The nanobody studied here covers a largely hydrophobic stretch of β-strands, along with a neighbouring helix and the C-terminal tail, on small nuclear ribonucleoprotein Sm D2 from Didymellaceae. Nothing was tested at the bench: all structures and effects on binding are a model's predictions.

Target: MVDAKIQELLSKPRSELTEYEVSQVEEHELTTGPLSILQTAVRSRTQVLISCRNNRKILARVKAFDRHCNMVLENAKEMWTETPRLANGAQGRKVNKDRFISKLFLRGDSVILVLLS

Starting nanobody: QVQLVESGGGLVQAGGSLRLSCAVSGRTSSILAVGWFRQAPGKEREFVAGIVLEFDVTYVADSAKGRFTISRDNAKNSVYLQMDSLKPEDTALYYCAAMEKGFFLFLRDPKNYNYWGQGTQVTVSS

Backbone model:
């Protein structure tokens, strides 16, 4: 449910808002917009699954994030596949790989999707 | 575009086991995850278990943890729910559902699932 004051602020261009008014709009967006899923994940300490542009998936706890989806992740399991080349030059069977990263900064521009459990 | 057909439901004594199957067909390349949900009469549909298809990452609801196992067979395009140590409280209509790739998704939320099967009845007698 959106407060009438916040509705008024959302109807204006950002250039017409004071710094305080921008901070109110940003707080609203973090609590009611699509990024609220990440705020829920931080509060509940549940793992999230993140798909990244380089065909990596990351299973991790989100410690912190910002409105650009930059994230500080903890206890991350990075997962990907490799297709080895056989001695005869043919493609071998895909192999699943993973590695553990205790703490990871993820740039938001690398994020394709976020799935909460 | 994507069709889901459940099978394997039935009547079973408390403490028994059932294996549900979900056959997934059609344009499956856009599917991120398959989930199992259940609905008892007078109750809301609830998440039971889910599997993310690429790395077979699985999730099981707390009420079913240790008793139910979700798995899949990529060769047959099927997802299975193995239900052990069944209780009368597990009596419900069980649905499988498929979730398409999207940006912010919540695995336990039925609103995030685009395709649903017709359901298979599981009845656990005491």

Numbering is sequential along each chain, not by an antibody scheme. Every change is to the nanobody, and each step is made on and compared with the template, the best design so far.

Q: In CDR2, V52 packs against target L49. What does V52L do?

A: The modelled interaction gets much weaker, and no reliable binding mode emerges. Leucine is longer and branches differently, so it may not fit the space valine fills.

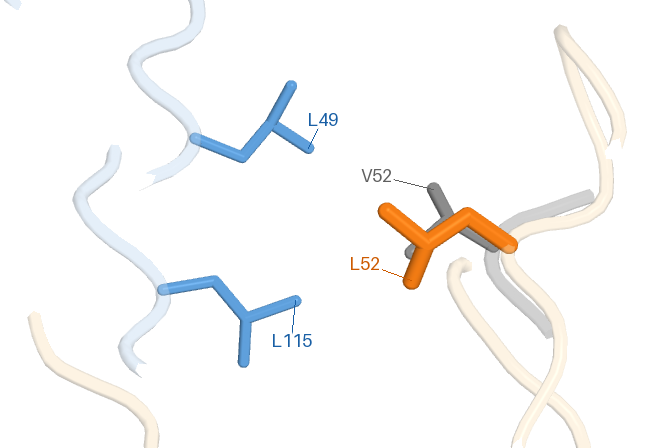
V52L beside target L49 and L115, with the old side chain gray, the new one orange and target residues blue. Here and below, any dashes link polar atoms that lie close in one sampled model; the discussion ignores those that don't recur across predictions.

Q: R108 in CDR3 rests on the target's last residue, S117, and hydrogen-bonds to its backbone. How does R108H fare?

A: It is predicted to destabilize the complex greatly, leaving the nanobody's position uncertain. Histidine, shorter and mostly neutral, probably cannot replace arginine at the negatively charged chain end.

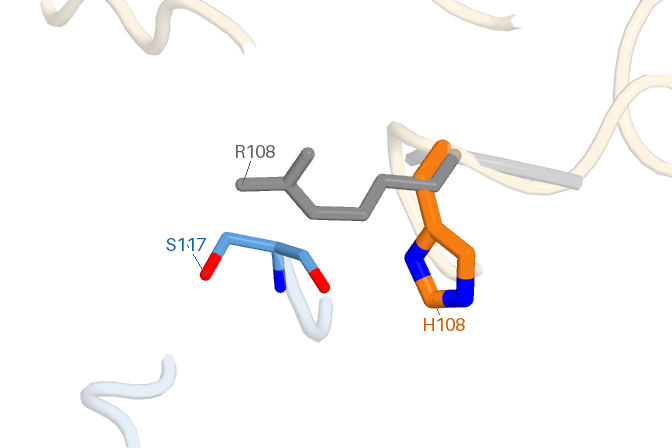
R108H overlaid on the template's pose, near target S117.

Q: F103 in CDR3 contacts target C69, V111, I112 and L113, and pairs backbone to backbone with target V114. What follows from F103R?

A: The modelled interaction gets stronger, and this design becomes the template. Arginine keeps the backbone hydrogen bond but loses the packing. The ring is evidently dispensable, though the contacts do not explain the gain.

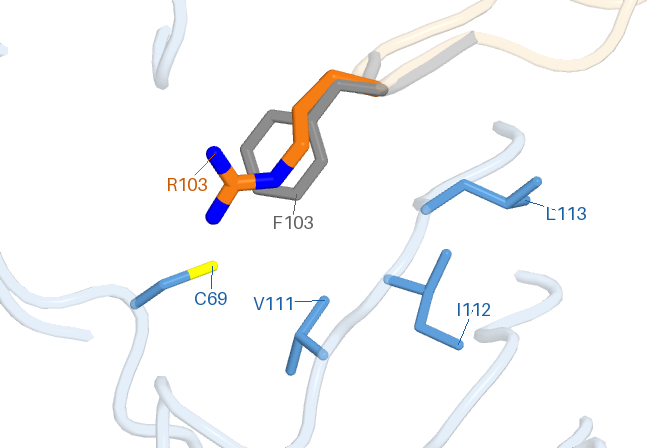
F103R with target C69, V111, I112 and L113.

Q: Next door, F104 lies against target P34, L35, I37, C69 and V114. What about F104I?

A: A large destabilization is predicted, with no dependable placement of the nanobody. Isoleucine is also hydrophobic, but probably cannot span this pocket between helix and strand as a flat ring does.

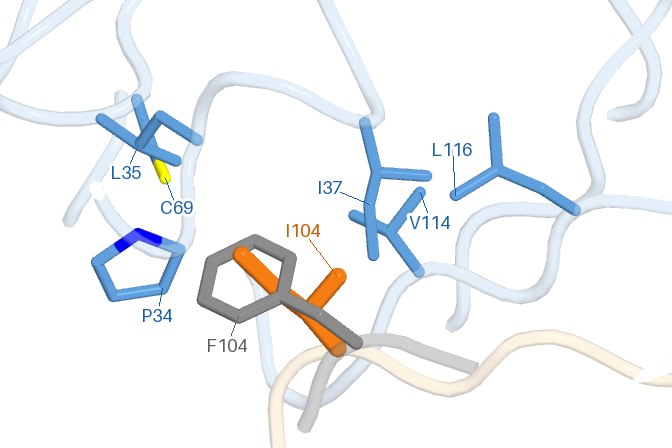
F104I among target P34, L35, I37, C69, V114 and L116.

Q: E54 in CDR2 packs against target K57 and forms a salt bridge with it. What is the effect of E54D?

A: The modelled interaction stays about the same, so the template keeps E54. Aspartate makes both contacts, suggesting that either acid can reach the flexible lysine.

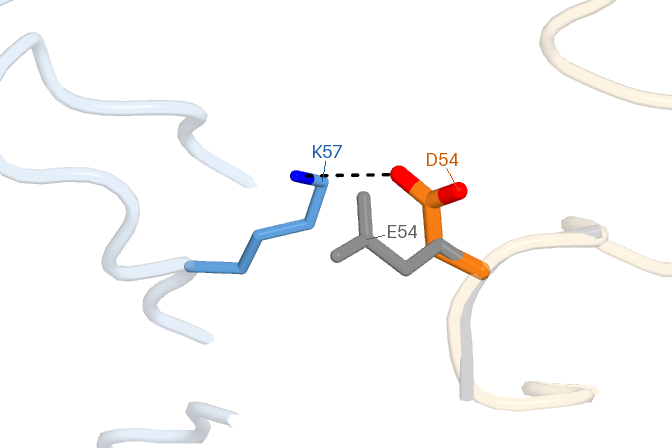
E54D opposite target K57.

Q: E54 pairs with target K57, and R103 with the target V114 backbone. F106 touches target I37 and L116, while L107 touches target L115 and bonds to the target L116 backbone. What happens with E54Y, R103F, F106Y and L107W together?

A: The set is predicted to destabilize the complex severely, and the model finds no convincing arrangement. Removing the acid or crowding the strand with tryptophan could be responsible, but no change is isolated.

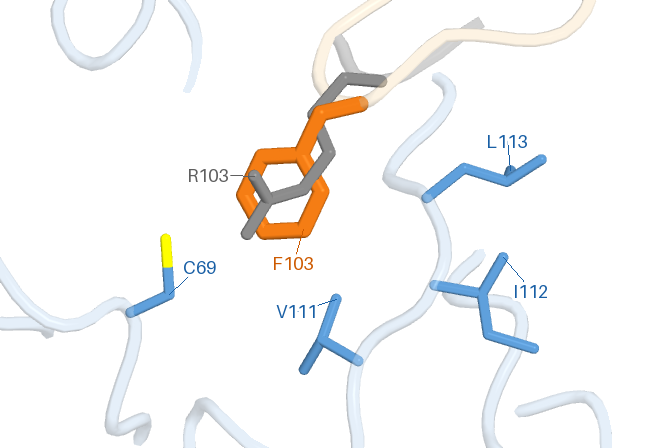
R103F with target C69, V111, I112 and L113.

Q: In CDR2, V57 touches target L59 and Y59 touches target S117. In CDR3, G102 grazes target I112 and L113, and L105 makes backbone bonds to target V114 and L116. How do V57D, Y59N, G102S and L105V fare together?

A: The modelled interaction gets far weaker. N59 still meets target S117, S102 brushes target L113, and V105 keeps its bonds and adds packing on target L115. R103 gains bonds to the target G108 and V111 backbones.

CDR2, however, shifts: D57 has no lasting contact, V52 moves from target L49 to L115, and packing on target K57 and M79 is lost. A charge beside hydrophobic residues is a plausible cause, though blame cannot be assigned.

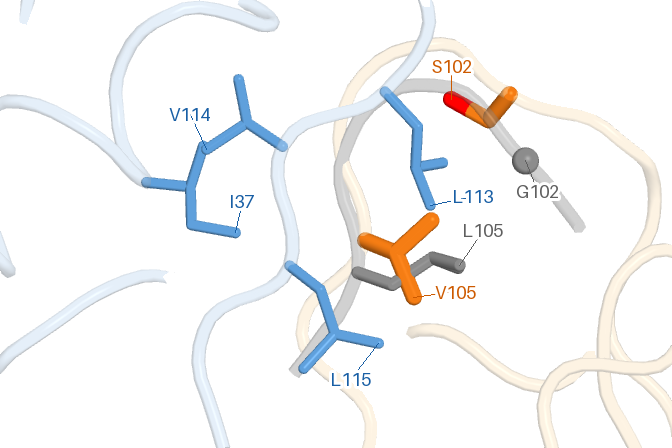
L105V and G102S near target I37, L113, V114 and L115.

Q: M99 in CDR3 packs against target L115, G102 skims target I112 and L113, F104 fills its pocket, and R108 holds target S117. What comes of combining M99L, G102F, F104L and R108Y?

A: Predicted stability falls sharply, and the docking becomes unreliable. Replacing F104 or R108 alone was already costly, so those positions are suspects, although the substitutions here differ.

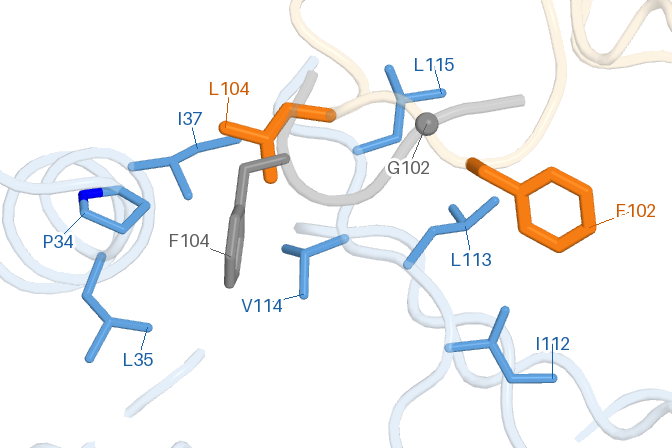
F104L and G102F overlaid on the template's pose, with target P34, L35, I37 and I112 to L115.

Q: With M99 lying against target L115, what does M99W do alone?

A: The modelled interaction gets much weaker. Tryptophan finds no consistent partner, and other packing is lost: L32 with target L113, V52 with target L49, and E54 with target K57. V52 now meets target L115, and F55 reaches target S51 and L113. The bulky ring seems to force the nanobody to reseat.

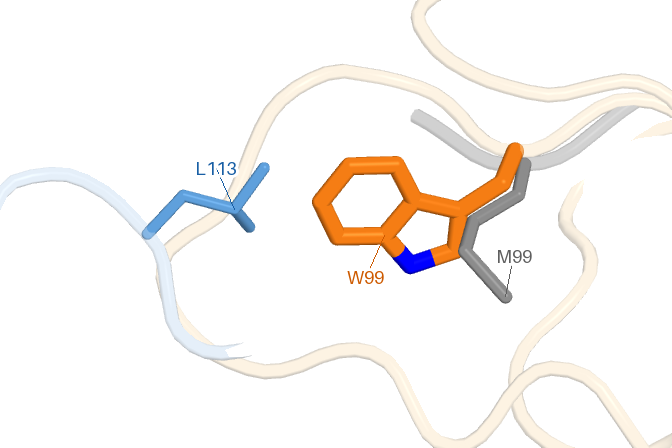
M99W near target L113, with the old binder overlaid on the new pose.

Q: F106 sits against target I37 and L116. How does F106R turn out?

A: It is predicted to stabilize the complex, and joins F103R in the template. Arginine keeps the contact with target L116 but loses target I37. Its hydrocarbon stem may supply enough packing while its charged tip faces water, though no new contact accounts for the gain.

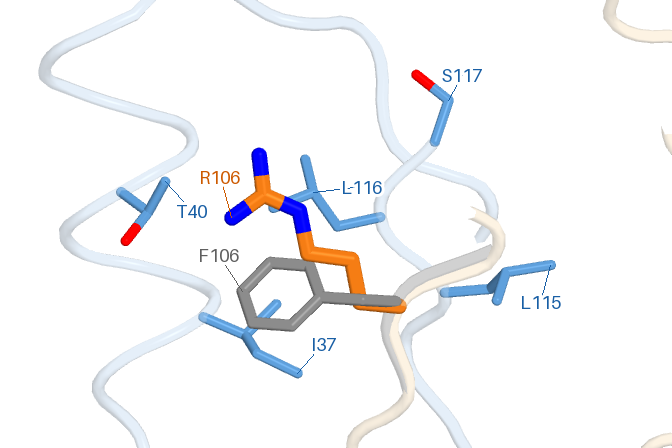
F106R with target I37, T40, L115, L116 and S117.

Q: The nanobody's N114, late in CDR3, has no persistent contact with the target. What does N114A do?

A: Predicted stability hardly moves, and the change is not kept. Alanine also stays clear of the target, which likely explains the indifference.

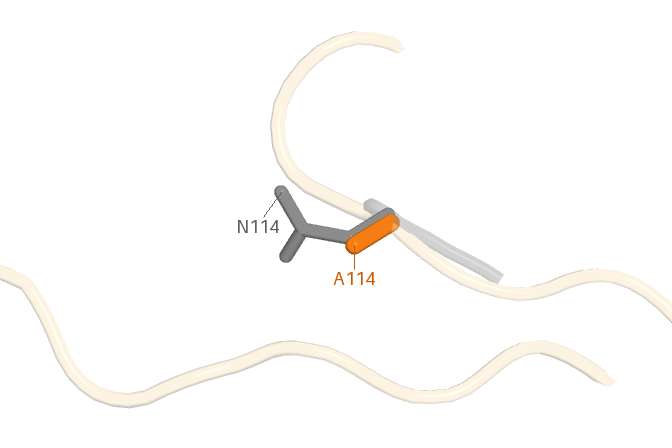
N114A, with no target residue near enough to be drawn.

Q: L105 hydrogen-bonds through its backbone to target V114 and L116. What results from L105Y?

A: The modelled interaction becomes far weaker, even though tyrosine keeps those bonds and adds packing on target L115. The contacts offer no explanation; perhaps the larger, more polar side chain sits poorly within the loop.

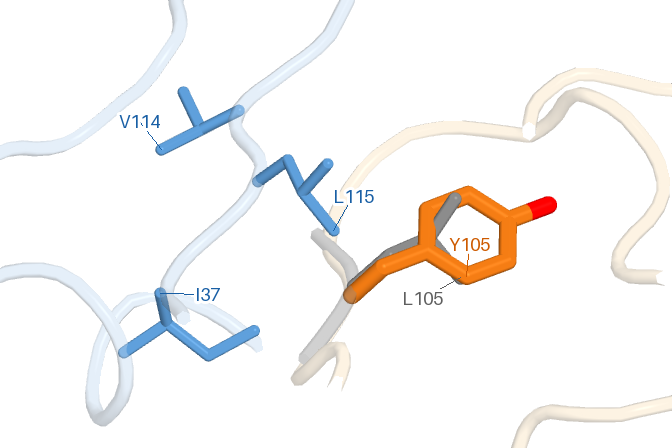
L105Y near target I37, V114 and L115.

Q: K101 in CDR3 only brushes target L113. What about K101P?

A: The complex is predicted to be about as stable as before, and K101 stays. Proline makes the same glancing contact, so the loop apparently needs neither charge nor much flexibility here.

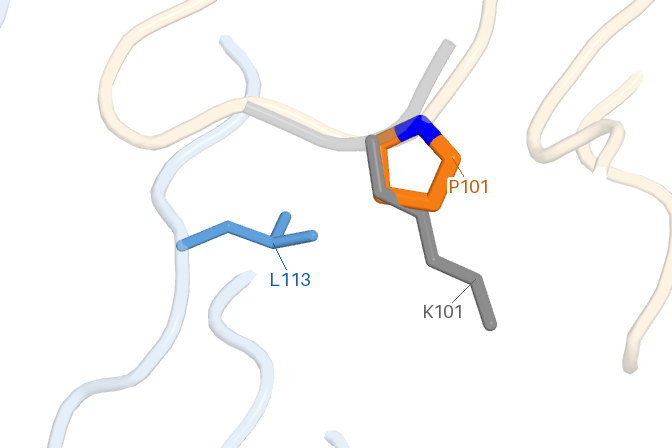
K101P beside target L113.

Q: M99 still packs against target L115. What does M99L do by itself?

A: The modelled interaction is essentially unchanged, and the template retains methionine. Leucine only grazes target L115. Given the tryptophan result, avoiding bulk seems to matter more here than close packing.

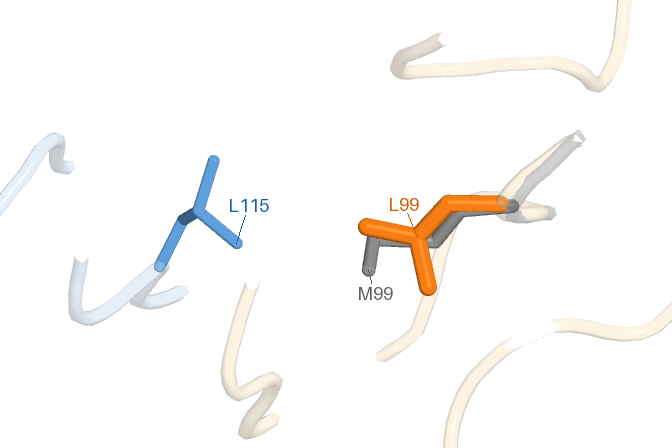
M99L beside target L115.

Q: The nanobody's D56 (CDR2) and N112 (CDR3) have no steady partners, and G102 skims target I112 and L113. L107 contacts target L115 and S117 and bonds to the target L116 backbone. What do D56G, G102S, L107I and N112D do together?

A: They are predicted to stabilize the complex, and all enter the template. G56 and D112 remain out of contact, S102 brushes target L113, and I107 keeps leucine's contacts. Elsewhere, L32 in CDR1 gains packing on target L115, and R106 hydrogen-bonds to target S36. Strand-favoring isoleucine may help settle the loop, but no single change can be credited.

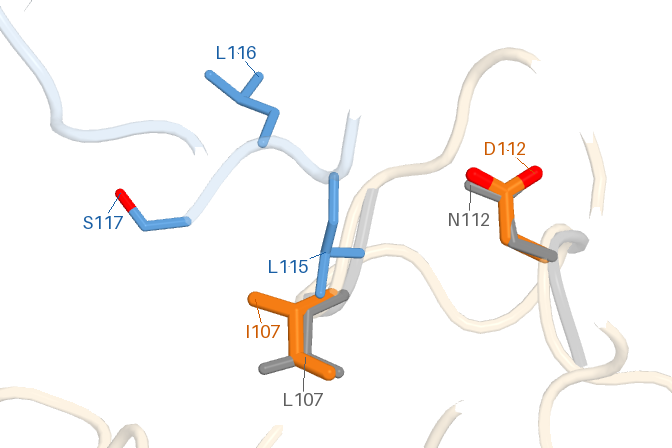
L107I and N112D, with target L115, L116 and S117.

Q: L105 still pairs with the backbone of target V114 and L116. What is the effect of L105G?

A: The modelled interaction gets weaker, although both bonds survive. Glycine probably makes the paired segment too flexible. Since tyrosine also lost ground, a medium-sized aliphatic side chain appears to suit this position.

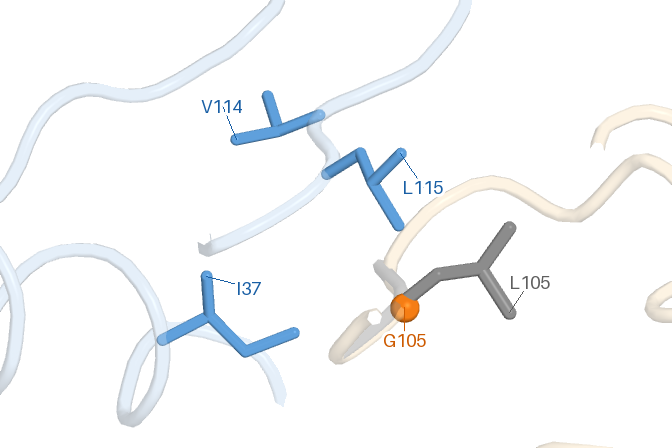
L105G near target I37, V114 and L115.

The best design overall carries D56G, G102S, F103R, F106R, L107I and N112D. Its modelled interaction is far stronger than the starting nanobody's, and its interface is predicted with confidence.

Final nanobody: QVQLVESGGGLVQAGGSLRLSCAVSGRTSSILAVGWFRQAPGKEREFVAGIVLEFGVTYVADSAKGRFTISRDNAKNSVYLQMDSLKPEDTALYYCAAMEKSRFLRIRDPKDYNYWGQGTQVTVSS

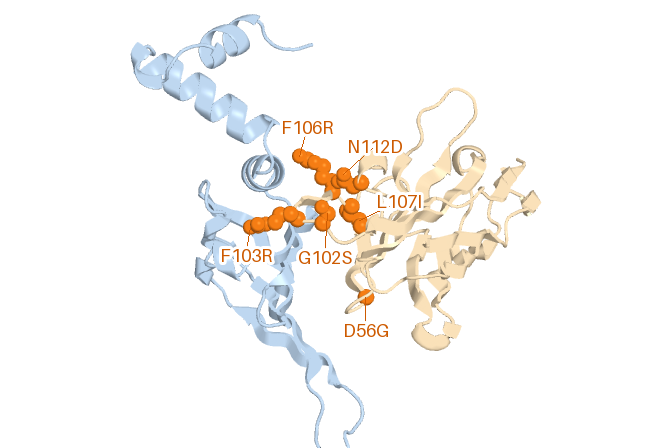
The final complex, with the target pale blue, the nanobody pale orange and side chains that differ from the start as orange spheres.

The predictions favor a CDR3 that lies along the target's last strand, with nanobody positions 103, 105 and 107 bonding to the backbone of target V114 and L116. They favor phenylalanine at 104 for the hydrophobic pocket, leucine at 105, leucine or isoleucine at 107, and arginine at 108 by the target's tail. At 103 and 106, arginine is preferred to phenylalanine.

In CDR2, the favored arrangement has compact V52 against target L49, an acid at 54 facing target K57, and hydrophobic F55 and V57 over target M79, though F55 was never varied. Methionine or leucine serves at 99, and nanobody positions 101 and 114 accepted the replacements tried. The models argue against extra bulk at 52, 99 or 105, glycine at 105, isoleucine at 104 and histidine at 108.